A tryptophan in a loop, beside a run of largely nonpolar helical residues edged with charges, was the landmark of this site. The target was an AGE family epimerase/isomerase from Eubacteriales, possibly a single domain of it, and the binder a 75-residue minibinder.

Target sequence: MDAKYRIDTQENKKFMKDMTQSLLEFGKHFASPAGSAYYLGDDGTPCVDRPRETWITCRMAHVYSMGCMLGYPDSDKLVGKALKGLTGELRDKEFGGWYSGITSDGKILPNKQCYAHAFEILAASSAILARKIRFISCVPGNVDII

Starting binder: MSELSPEERAVILEFNARMAEYLRRMARADEEEQERILQQIIADPVIAGGEATPEELELLKDALEHYMEYLRRRR

Here is the predicted structure of the unmutated complex.
Amino acid sequence: MDAKYRIDTQENKKFMKDMTQSLLEFGKHFASPAGSAYYLGDDGTPCVDRPRETWITCRMAHVYSMGCMLGYPDSDKLVGKALKGLTGELRDKEFGGWYSGITSDGKILPNKQCYAHAFEILAASSAILARKIRFISCVPGNVDII
Amino acid sequence: MSELSPEERAVILEFNARMAEYLRRMARADEEEQERILQQIIADPVIAGGEATPEELELLKDALEHYMEYLRRRR
Repeated sequence: MDAKYRIDTQENKKFMKDMTQSLLEFGKHFASPAGSAYYLGDDGTPCVDRPRETWITCRMAHVYSMGCMLGYPDSDKLVGKALKGLTGELRDKEFGGWYSGITSDGKILPNKQCYAHAFEILAASSAILARKIRFISCVPGNVDII
Repeated sequence: MSELSPEERAVILEFNARMAEYLRRMARADEEEQERILQQIIADPVIAGGEATPEELELLKDALEHYMEYLRRRR
């Protein structure tokens, strides 16, 4: 049997799991104190001199919602930080929608980029979905999982 | 990290399929129908039921309203 050469072998599953864990580890330092996301350098270091941007923050909410579903430690706290940014400083509370970002010195980038809506929906829906998956895993009398 | 169970995978697939169909319908709809679709989403127990927090649902509603504004501007 040459099962070790198939993409679904235990060796390949371990490699994919390890790579996924490494990517989640890479991104975990994204959050500013307000929760909005920095652009990350090649080593995962936050680029604190660049603007904190809504689309990046939405991407991190989505990424760590997947981390929750996959059991990566503290992913729920990282989702919470991203959602804090999206419901807080990035949100245009007067006219709706989200600013594109906030500069390192605190200036609002007020333009709302139209394609950002896809990231925003993904961020919100994946956070909801991640919570549903956790509830199934933890609630007595549901499917016996984990 | 743990593997997702078949039941967890089914929940993910159903959630995503419903959201995708809602968004497709919203893109084809006029403004009145878009608002009706929004209300259907936030009332859908597959999407909004269970452990979703009010804050998460409000964020989803805000994001969908932003999408509806985008759709109106393209017309």

All structures were computed, and each effect reflects a predicted interface score rather than a measurement. Every variant was built on, and compared with, the best design so far, the incumbent.

The first variant was E8G+Y67R. In the binder's first helix, Glu8 had touched target Ile133 and hydrogen-bonded to Ser137; in its third, Tyr67 had rested on target His117 and Ile121. Predicted binding was essentially unchanged, and the starting design stayed. Glycine gave up the hydrogen bond, while arginine kept both of tyrosine's partners and hydrogen-bonded to His117, so loss and gain may have offset each other.

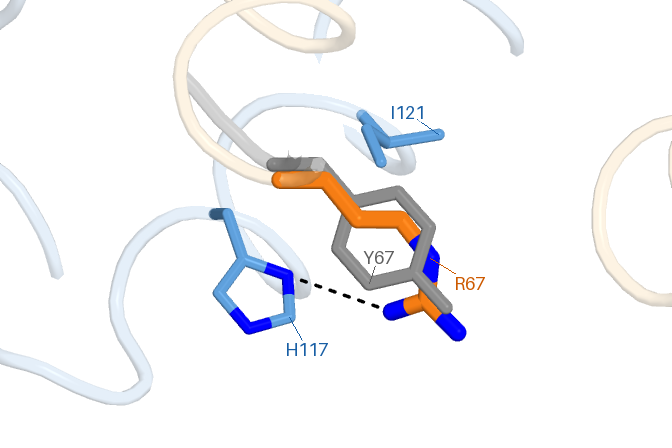
Y67R beside target His117 and Ile121, with the old side chain gray, the new one orange and target residues blue. The close-ups each come from a single predicted structure, whose polar contacts are dashed; the text follows the consensus of the predictions, so the two can differ.

In F15R+G49D, the binder's first-helix Phe15 had lain against target Ser125, Ile128, Leu129 and Lys132, and its loop residue Gly49 had made a backbone hydrogen bond to Lys132. This was a far poorer predicted binder, with no reliable placement on the target. Forcing a charge onto a mostly nonpolar patch was a plausible cause, though the edits were not separated.

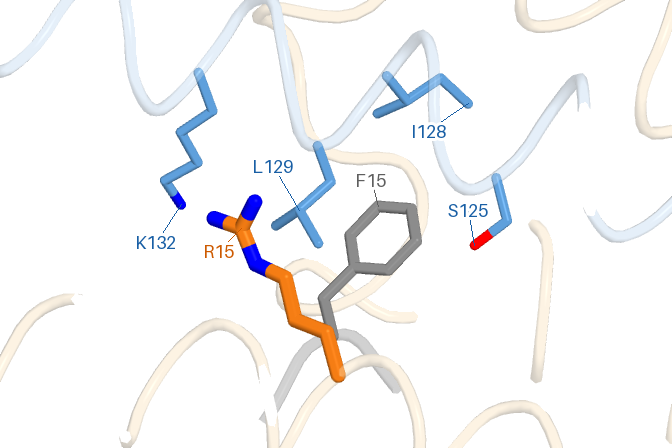
F15R with target Ser125, Ile128, Leu129 and Lys132.

L4M+E51T altered binder loop residues: Leu4 had grazed target Met69, Leu70 and Ile133, and Glu51 had leaned on target Arg131 and Phe135. The variant was level with the incumbent and was not kept. Methionine settled against Met69 and threonine retained glutamate's partners, suggesting that these contacts needed no negative charge.

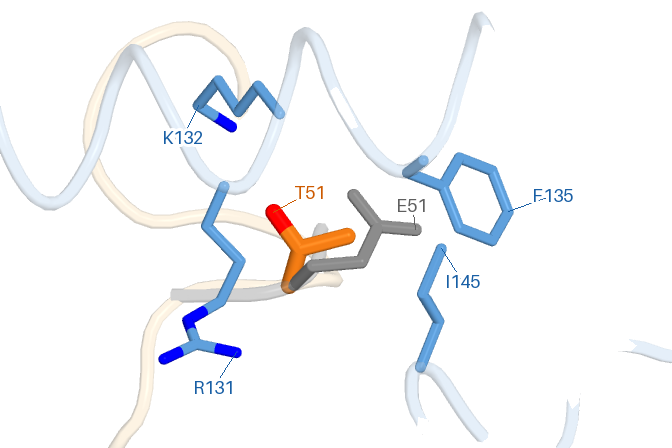
E51T with target Arg131, Lys132, Phe135 and Ile145.

L23V shortened a leucine in the binder's first helix that had reached target Ile121. The score hardly moved. Valine made no lasting contact, so that reach probably contributed little.

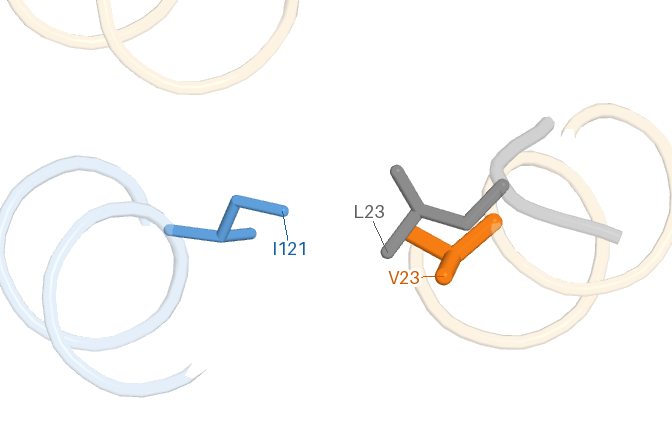
L23V with target Ile121.

V11A trimmed the binder's Val11, which had sat against target Ile133 and Ile136. Expected binding stayed much the same. Alanine only brushed these residues and Leu129, implying that close packing here was dispensable.

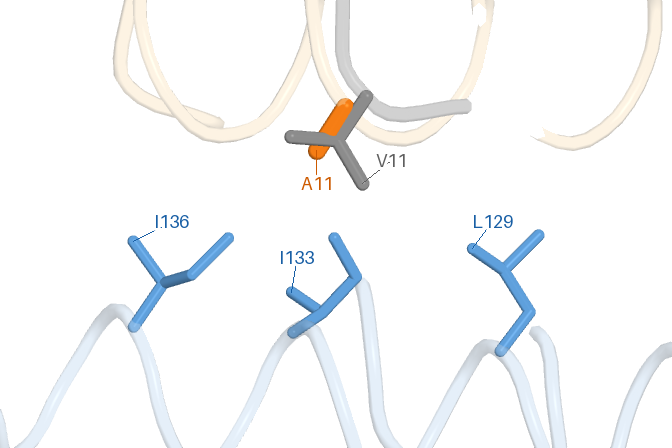
V11A with target Leu129, Ile133 and Ile136.

H66F replaced a histidine in the binder's third helix that had touched target Gly97 and hydrogen-bonded to Glu120. The variant was expected to be a weaker binder. Phenylalanine met Gly97, Trp98 and His117, but its ring could not donate a hydrogen bond. The added packing apparently did not make up for depriving Glu120 of a polar partner.

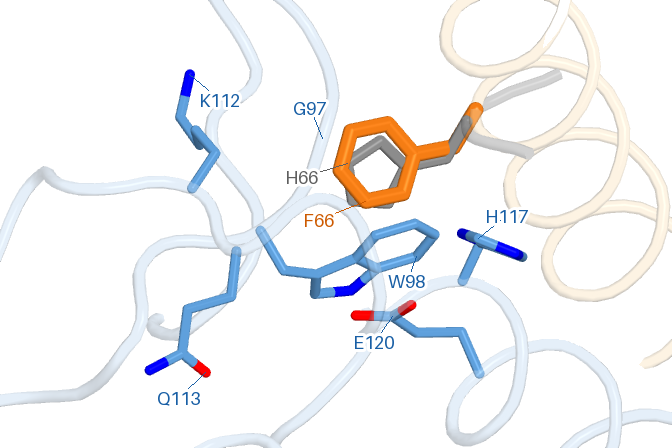
H66F with target Gly97, Trp98, Lys112, Gln113, His117 and Glu120.

I12V+D62M involved both contacting helices. Binder Ile12 had fitted against target Met69, Leu129 and Ile133, while binder Asp62 had lain on target Trp98 and formed a salt bridge with Arg91. The pair was inferior by the score. Valine lost Met69, and methionine kept its neighbors but not the charge pairing, although binder Glu58 took up a bridge to Arg91. Either loss might have mattered.

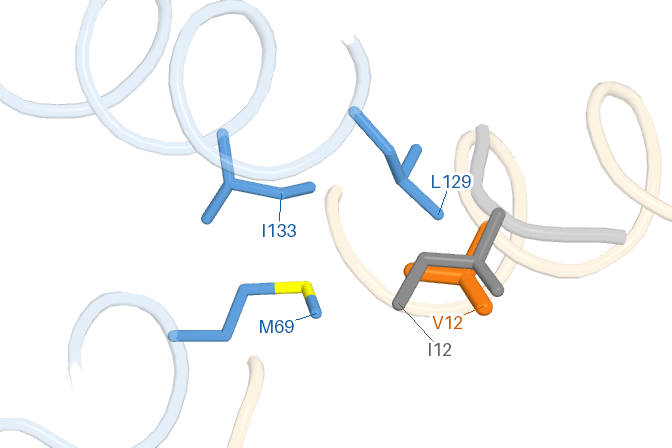
I12V with target Met69, Leu129 and Ile133.

L57E put an acid in the binder's third helix, where Leu57 had only skimmed target Ile128. A poorer predicted binder resulted. Glutamate found no stable partner, and the contacts of binder Phe15 with Ile128 and binder Glu51 with target Arg131 disappeared. Perhaps leucine had helped position those residues from within the binder.

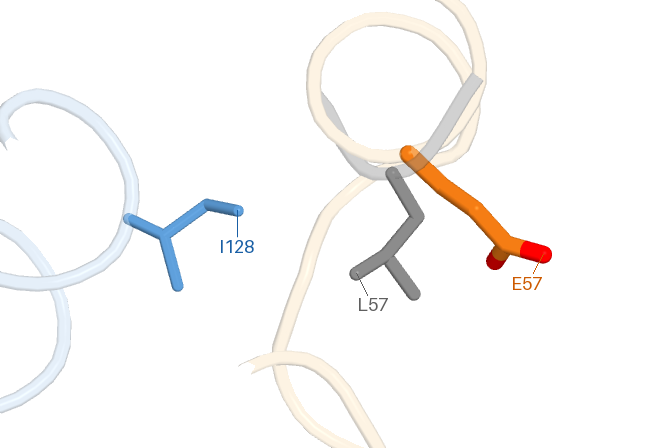
L57E with target Ile128.

E51R reversed the charge of binder Glu51, next to target Arg131 and Phe135. It made no appreciable difference to the score. Arginine touched the same residues, again suggesting indifference to charge.

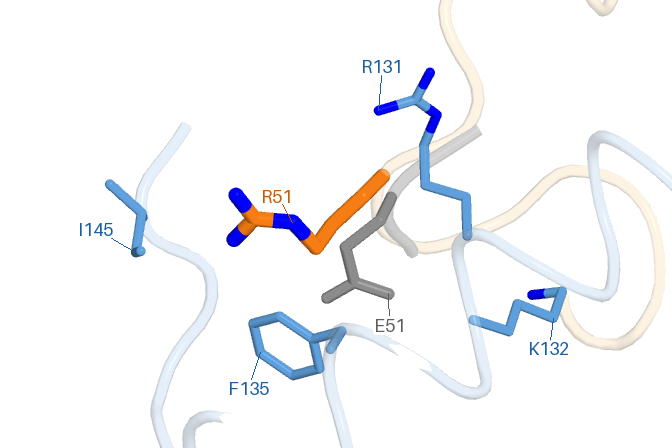
E51R with target Arg131, Lys132, Phe135 and Ile145.

I12V+E56D again shortened the binder residue facing target Met69, Leu129 and Ile133, along with third-helix Glu56, which had touched target Ile128 and formed a salt bridge with Arg131. This variant roughly tied with the incumbent, which remained in place. Aspartate preserved the packing and the bridge, and valine once more lost Met69. That tolerance pointed to D62M as the likelier cause of the earlier decline.

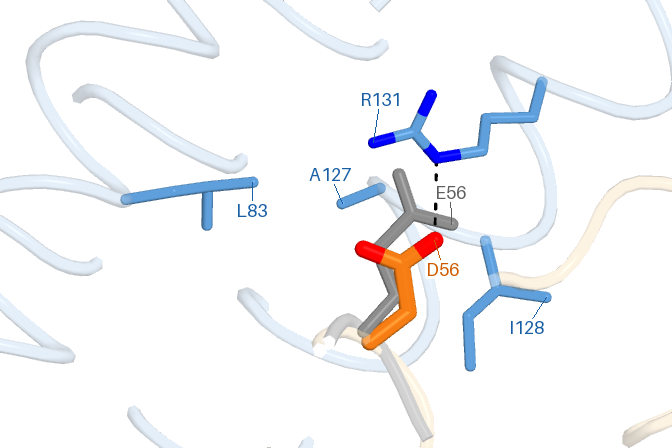
E56D with target Leu83, Ala127, Ile128 and Arg131.

E7R changed a glutamate in the binder's first helix that had had no regular partner on the target. Predicted binding held steady. Arginine made only glancing contact with target Ile136, Asn142, Val143 and Asp144, presumably too little to matter.

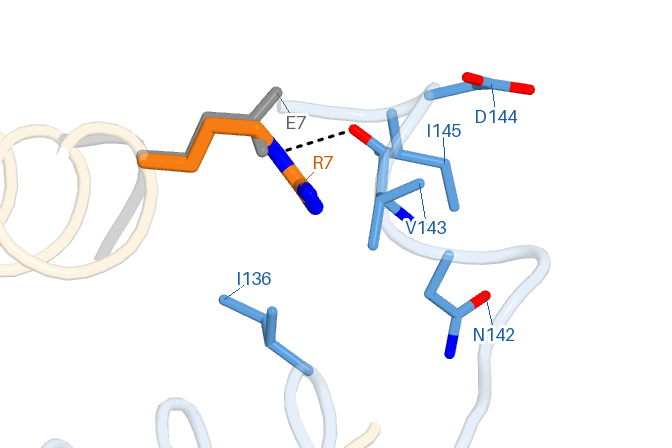
E7R with target Ile136, Asn142, Val143, Asp144 and Ile145.

In M1L+E51D, the binder's terminal Met1 had nestled among target Lys17, Thr20, Gln21, Leu70 and Tyr72, with a backbone hydrogen bond to Lys17; binder Glu51 had adjoined target Arg131 and Phe135. The variant was a better predicted binder and became the incumbent. Leucine kept methionine's contacts and added target Leu24, binder Ser2 gained a further hydrogen bond to the Leu70 backbone, and aspartate kept glutamate's partners. A snugger fit of the branched leucine was a reasonable explanation, but neither edit was tried alone.

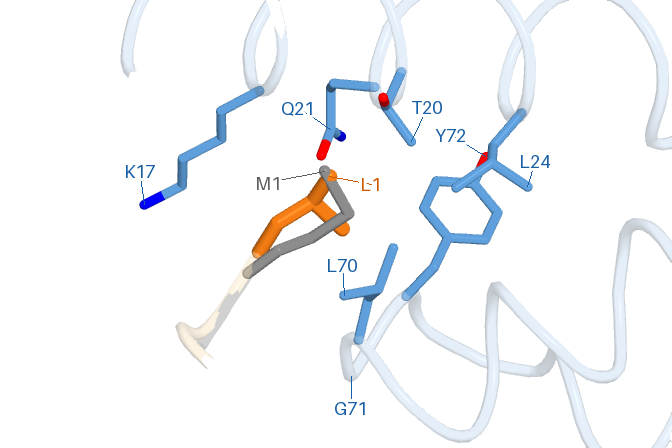
M1L with target Lys17, Thr20, Gln21, Leu24, Leu70, Gly71 and Tyr72.

A63Y enlarged an alanine in the binder's third helix that had faced target Glu120 and Ile121. The result was expected to be a much weaker binder, and the complex could not be modelled with confidence. The ring was probably too large for the space between the helices.

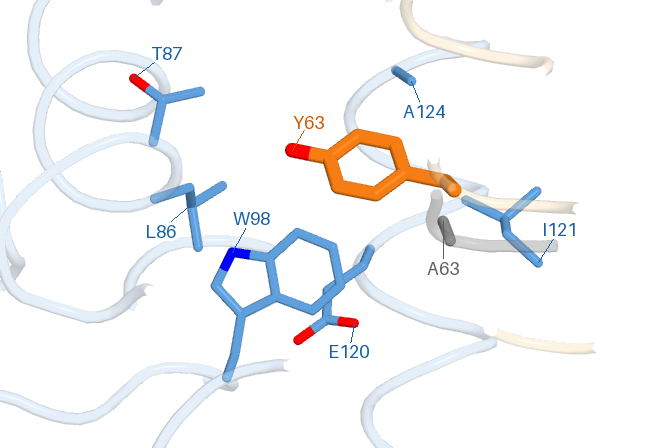
A63Y with target Leu86, Thr87, Trp98, Glu120, Ile121 and Ala124.

G49Q+L59I replaced the binder glycine whose backbone had bonded to target Lys132, and the third-helix leucine that had lain on target Trp98 and Ala124. It scored about as well as the incumbent and was set aside. Glutamine lost the hydrogen bond, but isoleucine added target Leu83, Leu86 and Thr87, and binder Asp51 traded Arg131 and Phe135 for a salt bridge with Lys132. These shifts may have balanced. Tolerance of losing Gly49 also cast more suspicion on F15R in the earlier pair.

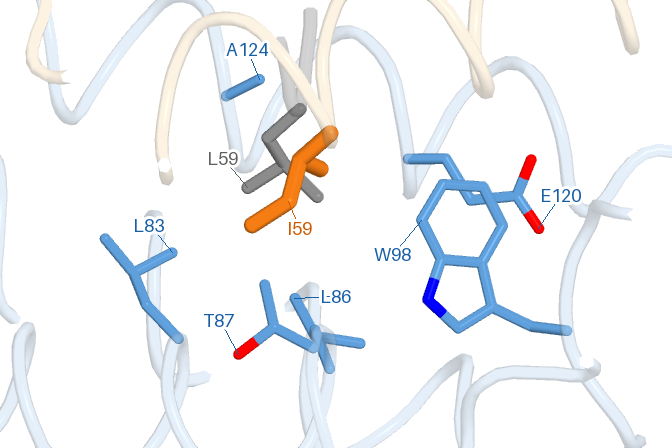
L59I with target Leu83, Leu86, Thr87, Trp98, Glu120 and Ala124.

A63L placed leucine where binder Ala63 had met target Glu120 and Ile121. By the score it was greatly inferior, and no dependable binding arrangement emerged. Even a nonaromatic side chain of this length seemed to overfill the space.

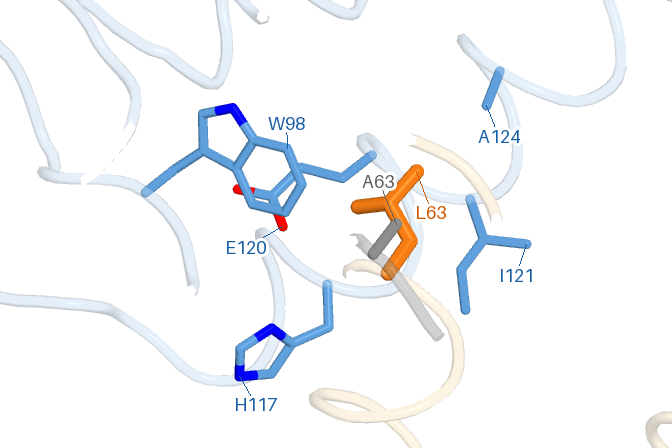
A63L with target Trp98, His117, Glu120, Ile121 and Ala124.

A63V put valine at the same binder position, opposite target Glu120 and Ile121. This variant was superior by the score and replaced the incumbent. Valine kept those contacts and added target Trp98 and Ala124, while binder His66 gained target His117. Its short branches probably filled a hollow that alanine left partly empty and that leucine and tyrosine overran.

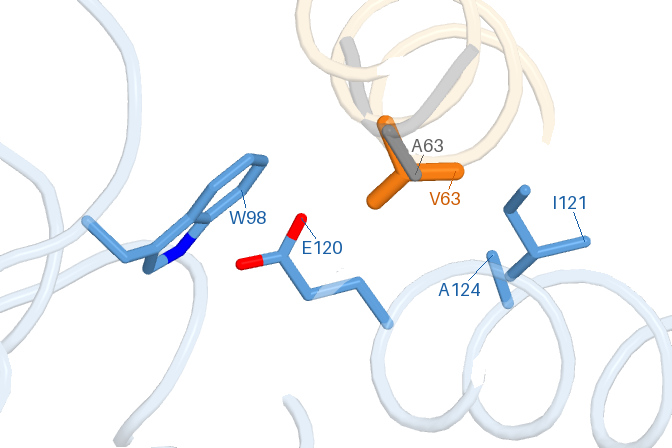
A63V with target Trp98, Glu120, Ile121 and Ala124.

The best design overall thus carried M1L+E51D+A63V. It was a better predicted binder than the starting design, with a confidently modelled interface.

Final binder: LSELSPEERAVILEFNARMAEYLRRMARADEEEQERILQQIIADPVIAGGDATPEELELLKDVLEHYMEYLRRRR

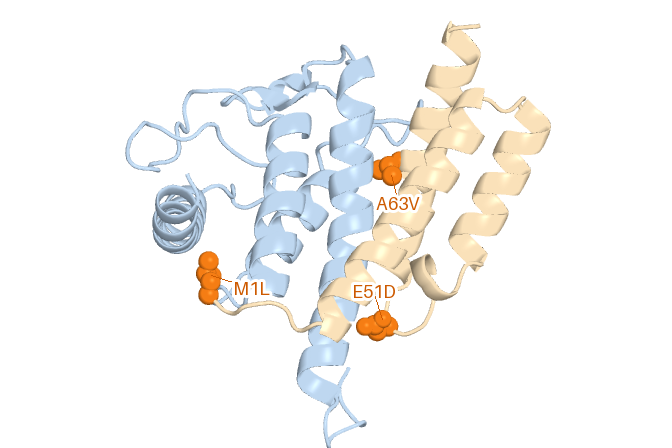
The final complex, with the target pale blue, the binder pale orange and side chains that differ from the start as orange spheres.

The predictions favored a binder whose third helix fitted closely along target Trp98, Glu120, Ile121 and Ala124, with compact valine at position 63 and nothing as large as leucine or tyrosine. Around it they favored polar partners: binder His66 for target Glu120 and, less certainly, binder Asp62 for target Arg91. Either acid at binder position 56 could pair with target Arg131.

Nonpolar residues were preferred at binder position 57, despite its slight contact, and probably at 15, where phenylalanine covered target Ile128 and Leu129; charges were best avoided at both. Leucine at position 1, reaching target Leu24, was favored in combination with Asp51. Binder positions 7, 11, 23 and 51 accepted the substitutions tried, leaving side-chain size at position 63 as the target's sharpest predicted demand.